Nanobody design against the DUF4265 domain-containing protein of Paenibacillus baekrokdamisoli

Target sequence: MQLCFDGMGREIEILDVTQIDVDTVRMEENPIFTDRVSFGDIIKVREDKDTYHYIETLKKSKLARYTWLLTKEASESQALMELKNQVMRMNGNFQQVFGGLVIINVPVDSEFNVEEAINNIVER

Starting nanobody, numbered sequentially rather than by an antibody scheme: QVQLVESGGGLVQAGGSLRLSCAASGSISNILAMGWYRQAPGKQRELVAAIDLYDITKYADSVKGRFTISRDNAKNTVYLQMNSLKPGDTAVYYCNLVDFPLNKVTQYWGQGTQVTVSS

Predicted complex (target, then binder):
Amino acid sequence: MQLCFDGMGREIEILDVTQIDVDTVRMEENPIFTDRVSFGDIIKVREDKDTYHYIETLKKSKLARYTWLLTKEASESQALMELKNQVMRMNGNFQQVFGGLVIINVPVDSEFNVEEAINNIVER
Amino acid sequence: QVQLVESGGGLVQAGGSLRLSCAASGSISNILAMGWYRQAPGKQRELVAAIDLYDITKYADSVKGRFTISRDNAKNTVYLQMNSLKPGDTAVYYCNLVDFPLNKVTQYWGQGTQVTVSS
């Protein structure tokens, strides 16, 4: 779905969604250029031609969102692959874009310290 | 603010070549990626080619082997060499820059340059 979050039609992303109702979708990935909406959120949208404009969040997911820029070595590491598997096992989400940009969603009530896990992967 | 200035578009016959350039200026922090998107009338904007901060390239399947993206980091400039052009390549081509200022992912778009491929 082609989505716009800036209210002016300038910031457009093509994002996976699940259709809930005629004007309502659940986000199946994080928008990259906004923190307003995250993976798992249920949002109301309005269609204008081929673009769907964000109107409001109807229900926020119970996931915390984290973003890091990793080095090439860290982004290709076995440790990052293991972290991805762990995040997915706890019903989180893992996105990697632009080579080294990593976005992670984990349950807000999780005892898993995602920041510590990333710090152990990241080179000093 | 970041400003993107595109050049190199125009009219060309099928089988011909064009080279697009995009120069970035302004308040740039950490460029994550630069690239080229295109939009034909009545279609969604689509990725053509991108190059990330590690010089890893990505291409649309429809342009692989014909188009080459490159950059000059000293000039904050990205290039798109377009060879063996086809009428289906006709579109407005937009430069895109992705920056990471203050831990926020931000993108900028150029104004677009028209590429028209005649049969």

All structures and binding effects here are computed, not measured.

The first mutant carries Leu53→Ile in CDR2 and Gln107→Leu in CDR3, and is predicted to bind less strongly than the starting design. Leu53 only grazes target Leu69, while Gln107 rests against target Phe33. The mutant has no reliable pose, so the cause is unclear, and the start remains the running best.

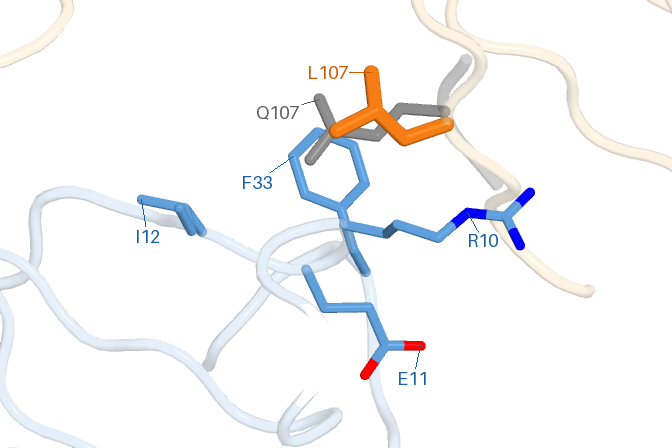
Gln107→Leu near target Ile12 and Phe33, with the old side chain gray, the new one orange and target residues blue. Only one of the repeated predictions is pictured each time, with dashes for its possible hydrogen bonds; only those that persist from model to model count as bonds in the text.

With Leu53→Val, Tyr54→Leu and Val105→Met, predicted affinity falls sharply. Tyr54 hydrogen-bonds to the backbone of target Leu70 and Lys72 and lies against Thr71, Lys72, Gly99 and Gly100; Val105 meets target Ile32, Phe33 and Leu101. No dependable pose emerges, but leucine offers neither tyrosine's flat ring nor its hydroxyl.

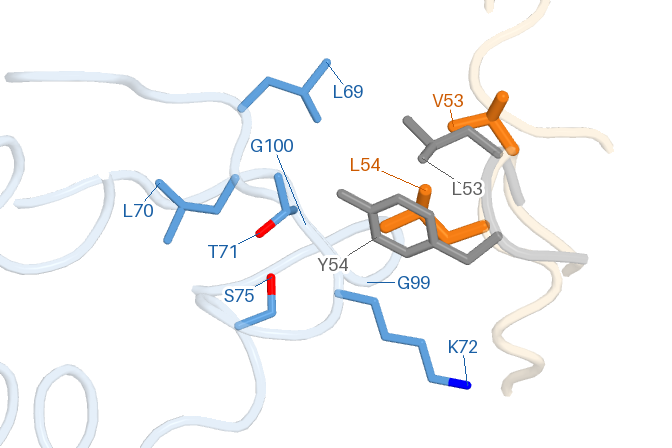
Tyr54→Leu and Leu53→Val beside target Leu69 to Lys72, Gly99 and Gly100.

With Asp52→Glu and Tyr54→His in CDR2, the nanobody plausibly binds much better, according to the prediction. The longer Glu52 keeps the contact with target Phe98 and adds a hydrogen bond to the Gly99 backbone. His54 retains tyrosine's backbone bonds and adds one to target Gly99. The binder's Leu53 now pairs backbone to backbone with target Phe98, and its Gln44 bonds to target Asp50. The extra hydrogen bonds may explain the gain, and both mutations are carried forward.

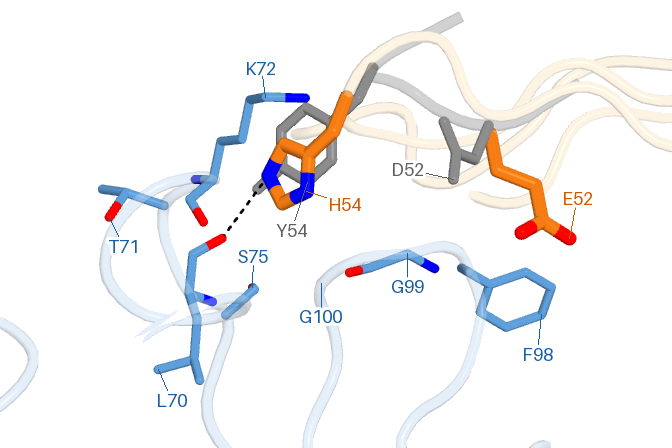
Tyr54→His and Asp52→Glu with target Leu70, Lys72, Phe98 and Gly99.

Bearing His54→Leu, Ile56→Leu, Phe100→Gln and Gln107→Trp, the binder is expected to bind far less strongly, and it cannot be placed with confidence. Ile56 only brushes target Gly99, and Gln107 touches target Phe33. Leucine cannot make the side-chain bonds of His54, and glutamine removes the Phe100 ring from target Thr67, Leu69 and Leu101, but no single mutation can be blamed.

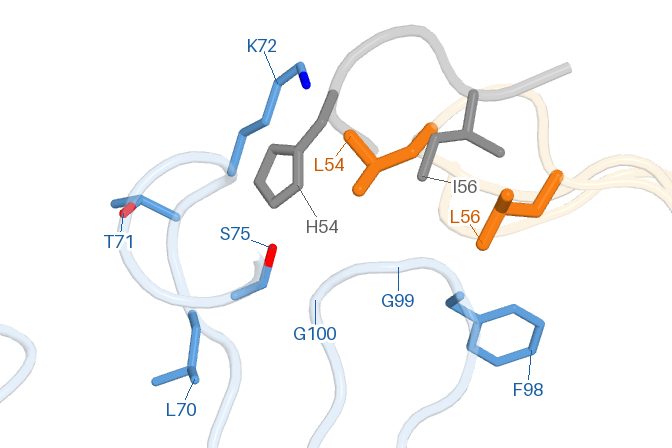
His54→Leu and Ile56→Leu near target Leu70 to Lys72 and Phe98 to Gly100.

Next come His54→Met, Phe100→Thr and Thr106→Leu, and predicted affinity worsens. The pose shifts: Met54 lies on target Lys72 without histidine's hydrogen bonds, and the smaller Thr100 reaches only target Leu69. Position 106 skims target Phe33 either way. New contacts from framework Arg45 to target Gln2 and Ile14 apparently do not compensate.

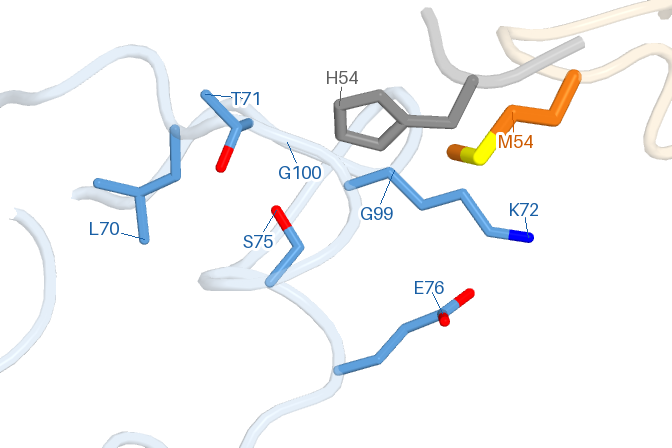
His54→Met beside target Thr71, Lys72 and Ser75.

The mutant combining Leu32→Phe, Leu53→Val, His54→Leu and Gln107→Met is predicted to bind far more weakly than the running best, and has no trustworthy pose. In CDR1, Leu32 sits against target Leu69, Phe98 and Leu101, where a ring might crowd it. Valine's branch close to the backbone could also disturb the pairing of position 53 with target Phe98.

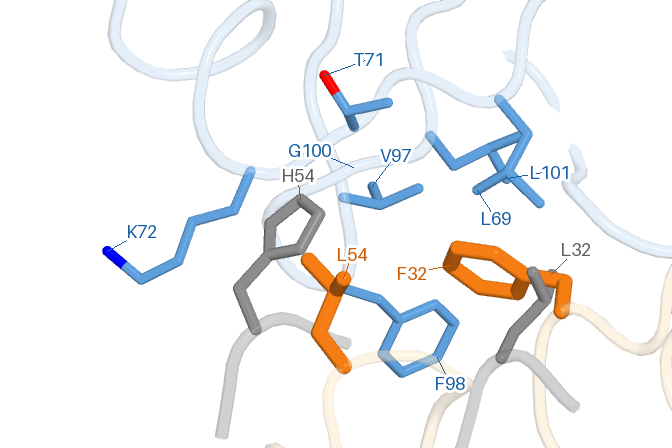
His54→Leu and Leu32→Phe with target Leu69, Lys72, Phe98 and Leu101.

With Val98→Pro, Thr106→Ile and Gln107→Phe in CDR3, computed affinity drops steeply. Pro98 keeps valine's contacts with target Phe33 and Phe98, Ile106 stays peripheral, and Phe107 adds target Ile12 to its Phe33 contact. Some contacts elsewhere come and go, including the lost bond from Gln44 to target Asp50, but they give no clear explanation. Proline may strain the base of the loop.

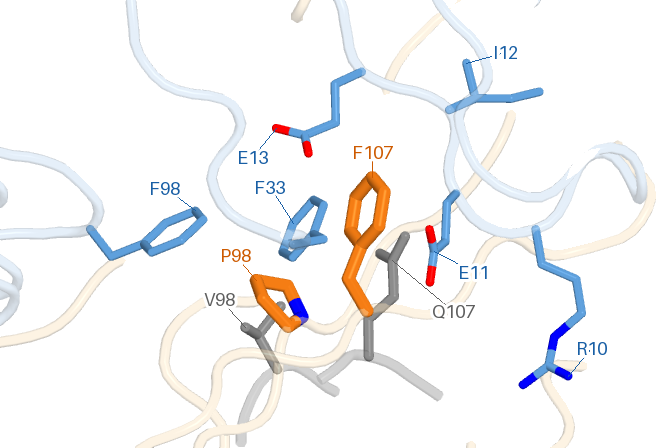
Gln107→Phe and Val98→Pro near target Ile12, Phe33 and Phe98.

With Ala33→Lys, Glu52→Arg, Leu53→Gln and His54→Tyr in place, the model suggests much poorer binding. Gln53 keeps the backbone pairing and bonds to target Gly100, and Tyr54 bonds to the backbone of target Leu70 to Lys72. Arg52, however, lacks glutamate's bond to target Gly99. Lys33 and Arg52 both put positive charge against the nonpolar ring of target Phe98, which may be costly.

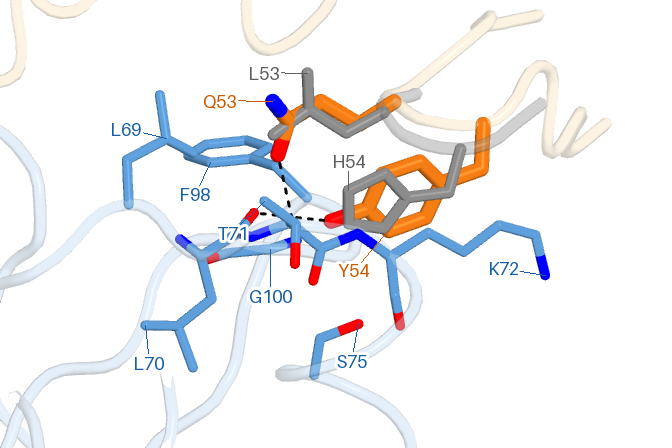
His54→Tyr and Leu53→Gln with target Leu70 to Lys72, Phe98 and Gly100.

Bearing His54→Phe, Val98→Ala and Thr106→Val, the binder is predicted to bind more strongly. Phe54 gives up histidine's hydrogen bonds but spreads over target Thr71, Lys72, Ser75, Gly99 and Gly100. Glycines leave the backbone exposed, so a flat ring may matter more here than polar atoms. The smaller Ala98 keeps target Phe98 while losing Phe33, and Val106 remains marginal. This mutant becomes the running best, with the credit undivided among its mutations.

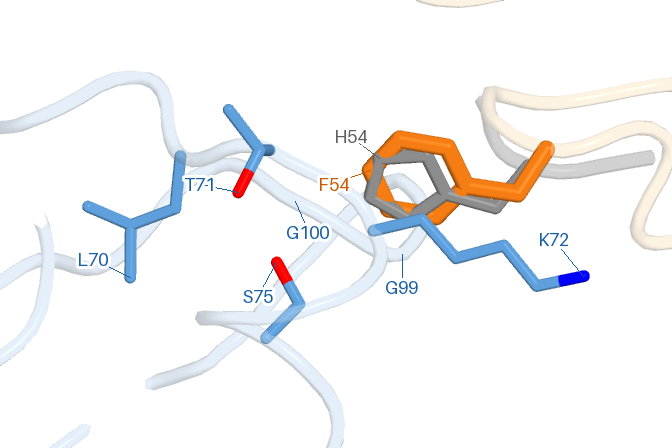
His54→Phe among target Thr71, Lys72, Ser75, Gly99 and Gly100.

For Leu53→Phe with Phe54→Lys, predicted affinity is much worse. Phe53 touches target Leu69 and Gly100 but loses the backbone pairing with Phe98. Lys54 bonds to the backbone of target Gly99, yet covers less of the site than the ring and brings a like charge next to target Lys72. Either change could account for the loss.

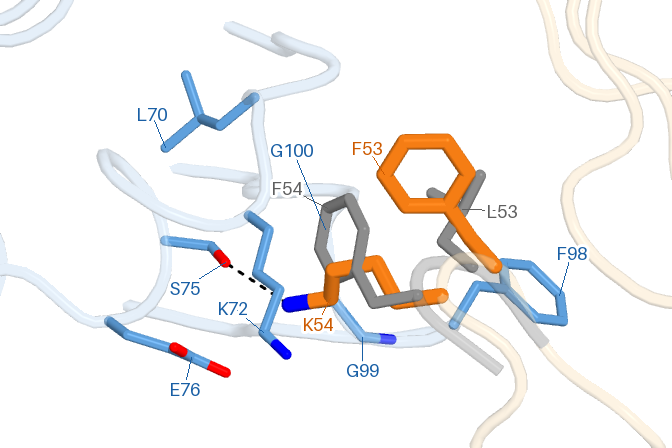
Phe54→Lys and Leu53→Phe near target Lys72 and Phe98 to Gly100.

The mutant with Asn30→Ser, Leu32→Ile and Glu52→Gly is computed to bind far less strongly than the running best. Ile32 keeps target Leu69 and Phe98 and adds Leu101, but the shorter Ser30 nearly loses target Leu69. Gly52 hardly reaches target Phe98, and the binder's Ala98 loses that ring too, so poorer cover of it is a likely cause.

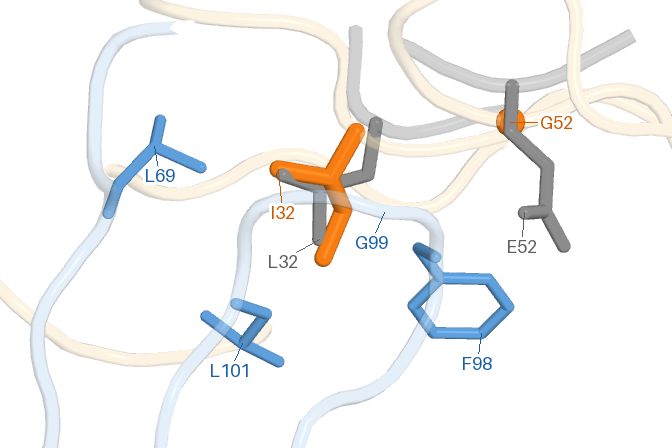
Leu32→Ile and Glu52→Gly with target Leu69, Phe98 and Leu101.

With Ala33→Met, Thr57→Leu, Phe100→Glu and Pro101→Gly, predicted affinity rises. Met33 offers target Phe98 a longer nonpolar side chain than alanine. Glu100 keeps only target Leu69 of the ring's former partners, and positions 57 and 101 make no lasting contact before or after. Framework Tyr37 and Arg45 now lie against target Ile14, and Arg45 bonds through its backbone to target Gln2. Glycine may let CDR3 relax, though no mutation is tested alone. All four join the running best.

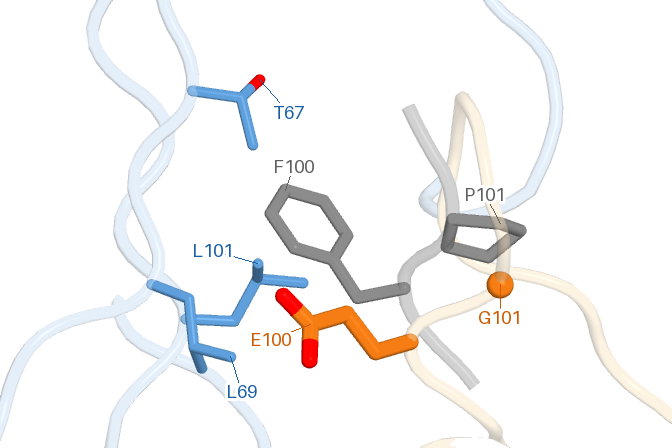
Phe100→Glu and Pro101→Gly near target Thr67, Leu69 and Leu101.

With Leu53→Trp, Phe54→Gln and Gln107→Asn, the prediction points to much weaker binding. Trp53 covers target Leu69 to Thr71 and Gly100 but loses the backbone pairing with Phe98, and Gln54 contacts only target Lys72. In the running best, Gln107 and framework Trp109 both bond to the backbone of target Ile12. With the shorter Asn107, both bonds disappear.

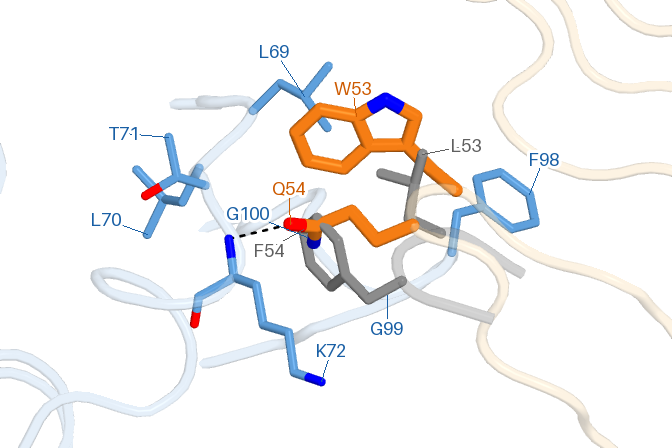
Phe54→Gln and Leu53→Trp beside target Leu69 to Lys72 and Phe98.

Bearing Leu32→Asp, Phe54→Ile, Glu100→Asn and Gln107→His, the binder is expected to bind far less strongly. Without a convincing pose, the reasons are conjecture: aspartate would place a charge against target Leu69 and Phe98, isoleucine lacks the flat face of Phe54, and histidine may miss glutamine's bond to target Ile12.

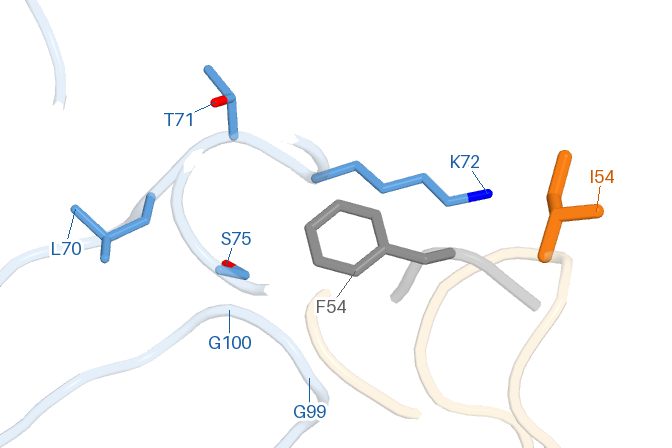
Phe54→Ile, laid onto the earlier design's pose, with target Thr71, Lys72, Gly99 and Gly100.

For Glu100→Asp, Lys104→Tyr and Val105→Thr, predicted affinity worsens greatly. The shorter Asp100 scarcely reaches target Leu69, and position 104 trades a faint contact with target Phe33 for one with Asp35. Val105 nestles against target Phe33 and Leu101, whereas Thr105 only brushes them, perhaps because its hydroxyl suits this greasy patch poorly.

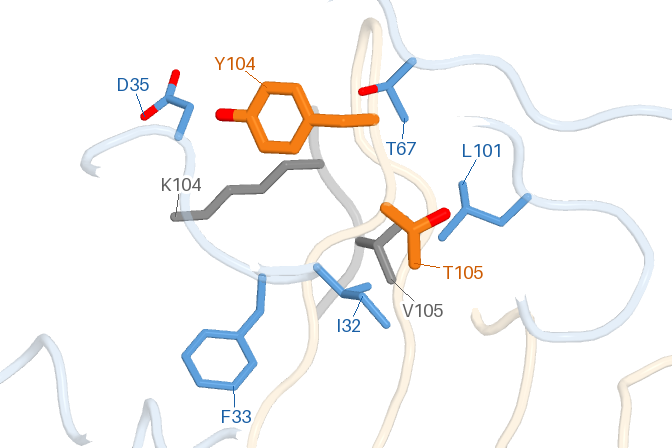
Val105→Thr and Lys104→Tyr near target Phe33, Asp35 and Leu101.

The best design overall is the mutant that added Ala33→Met, Thr57→Leu, Phe100→Glu and Pro101→Gly, on top of Glu52, Phe54, Ala98 and Val106. It has a confidently modelled interface and is predicted to bind far better than the start.

Final sequence: QVQLVESGGGLVQAGGSLRLSCAASGSISNILMMGWYRQAPGKQRELVAAIELFDILKYADSVKGRFTISRDNAKNTVYLQMNSLKPGDTAVYYCNLADEGLNKVVQYWGQGTQVTVSS

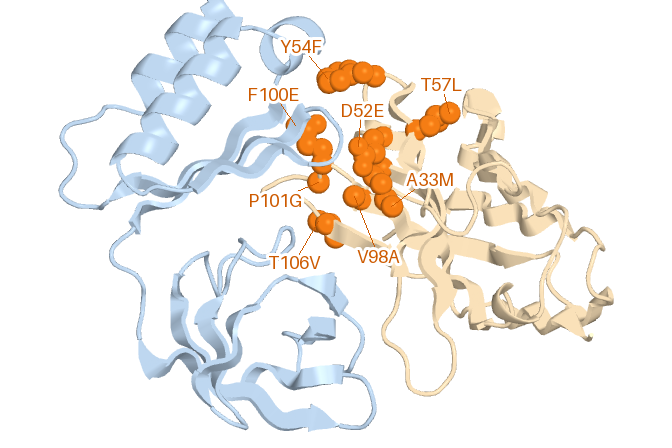
The final complex, with the target pale blue, the binder pale orange and side chains that differ from the start as orange spheres.

The predictions favor enclosing target Phe98 with the binder's Leu32, Met33, Glu52 and Ala98, while Leu53 pairs with its backbone. They favor a ring at binder position 54, phenylalanine in the best design, against target Thr71, Lys72, Gly99 and Gly100. Nonpolar Val105 suits target Phe33 and Leu101, Gln107 and Trp109 bond to the backbone of target Ile12, and framework Tyr37 and Arg45 cover target Ile14. Binder position 100 need not be aromatic, as glutamate still reaches target Leu69.

The predictions disfavor a residue without a ring at binder position 54, replacing Leu32, Leu53 or Gln107, glycine at 52, positive charges at 33 and 52, and threonine at 105. Each was tried only alongside other mutations, so these cautions are inferences.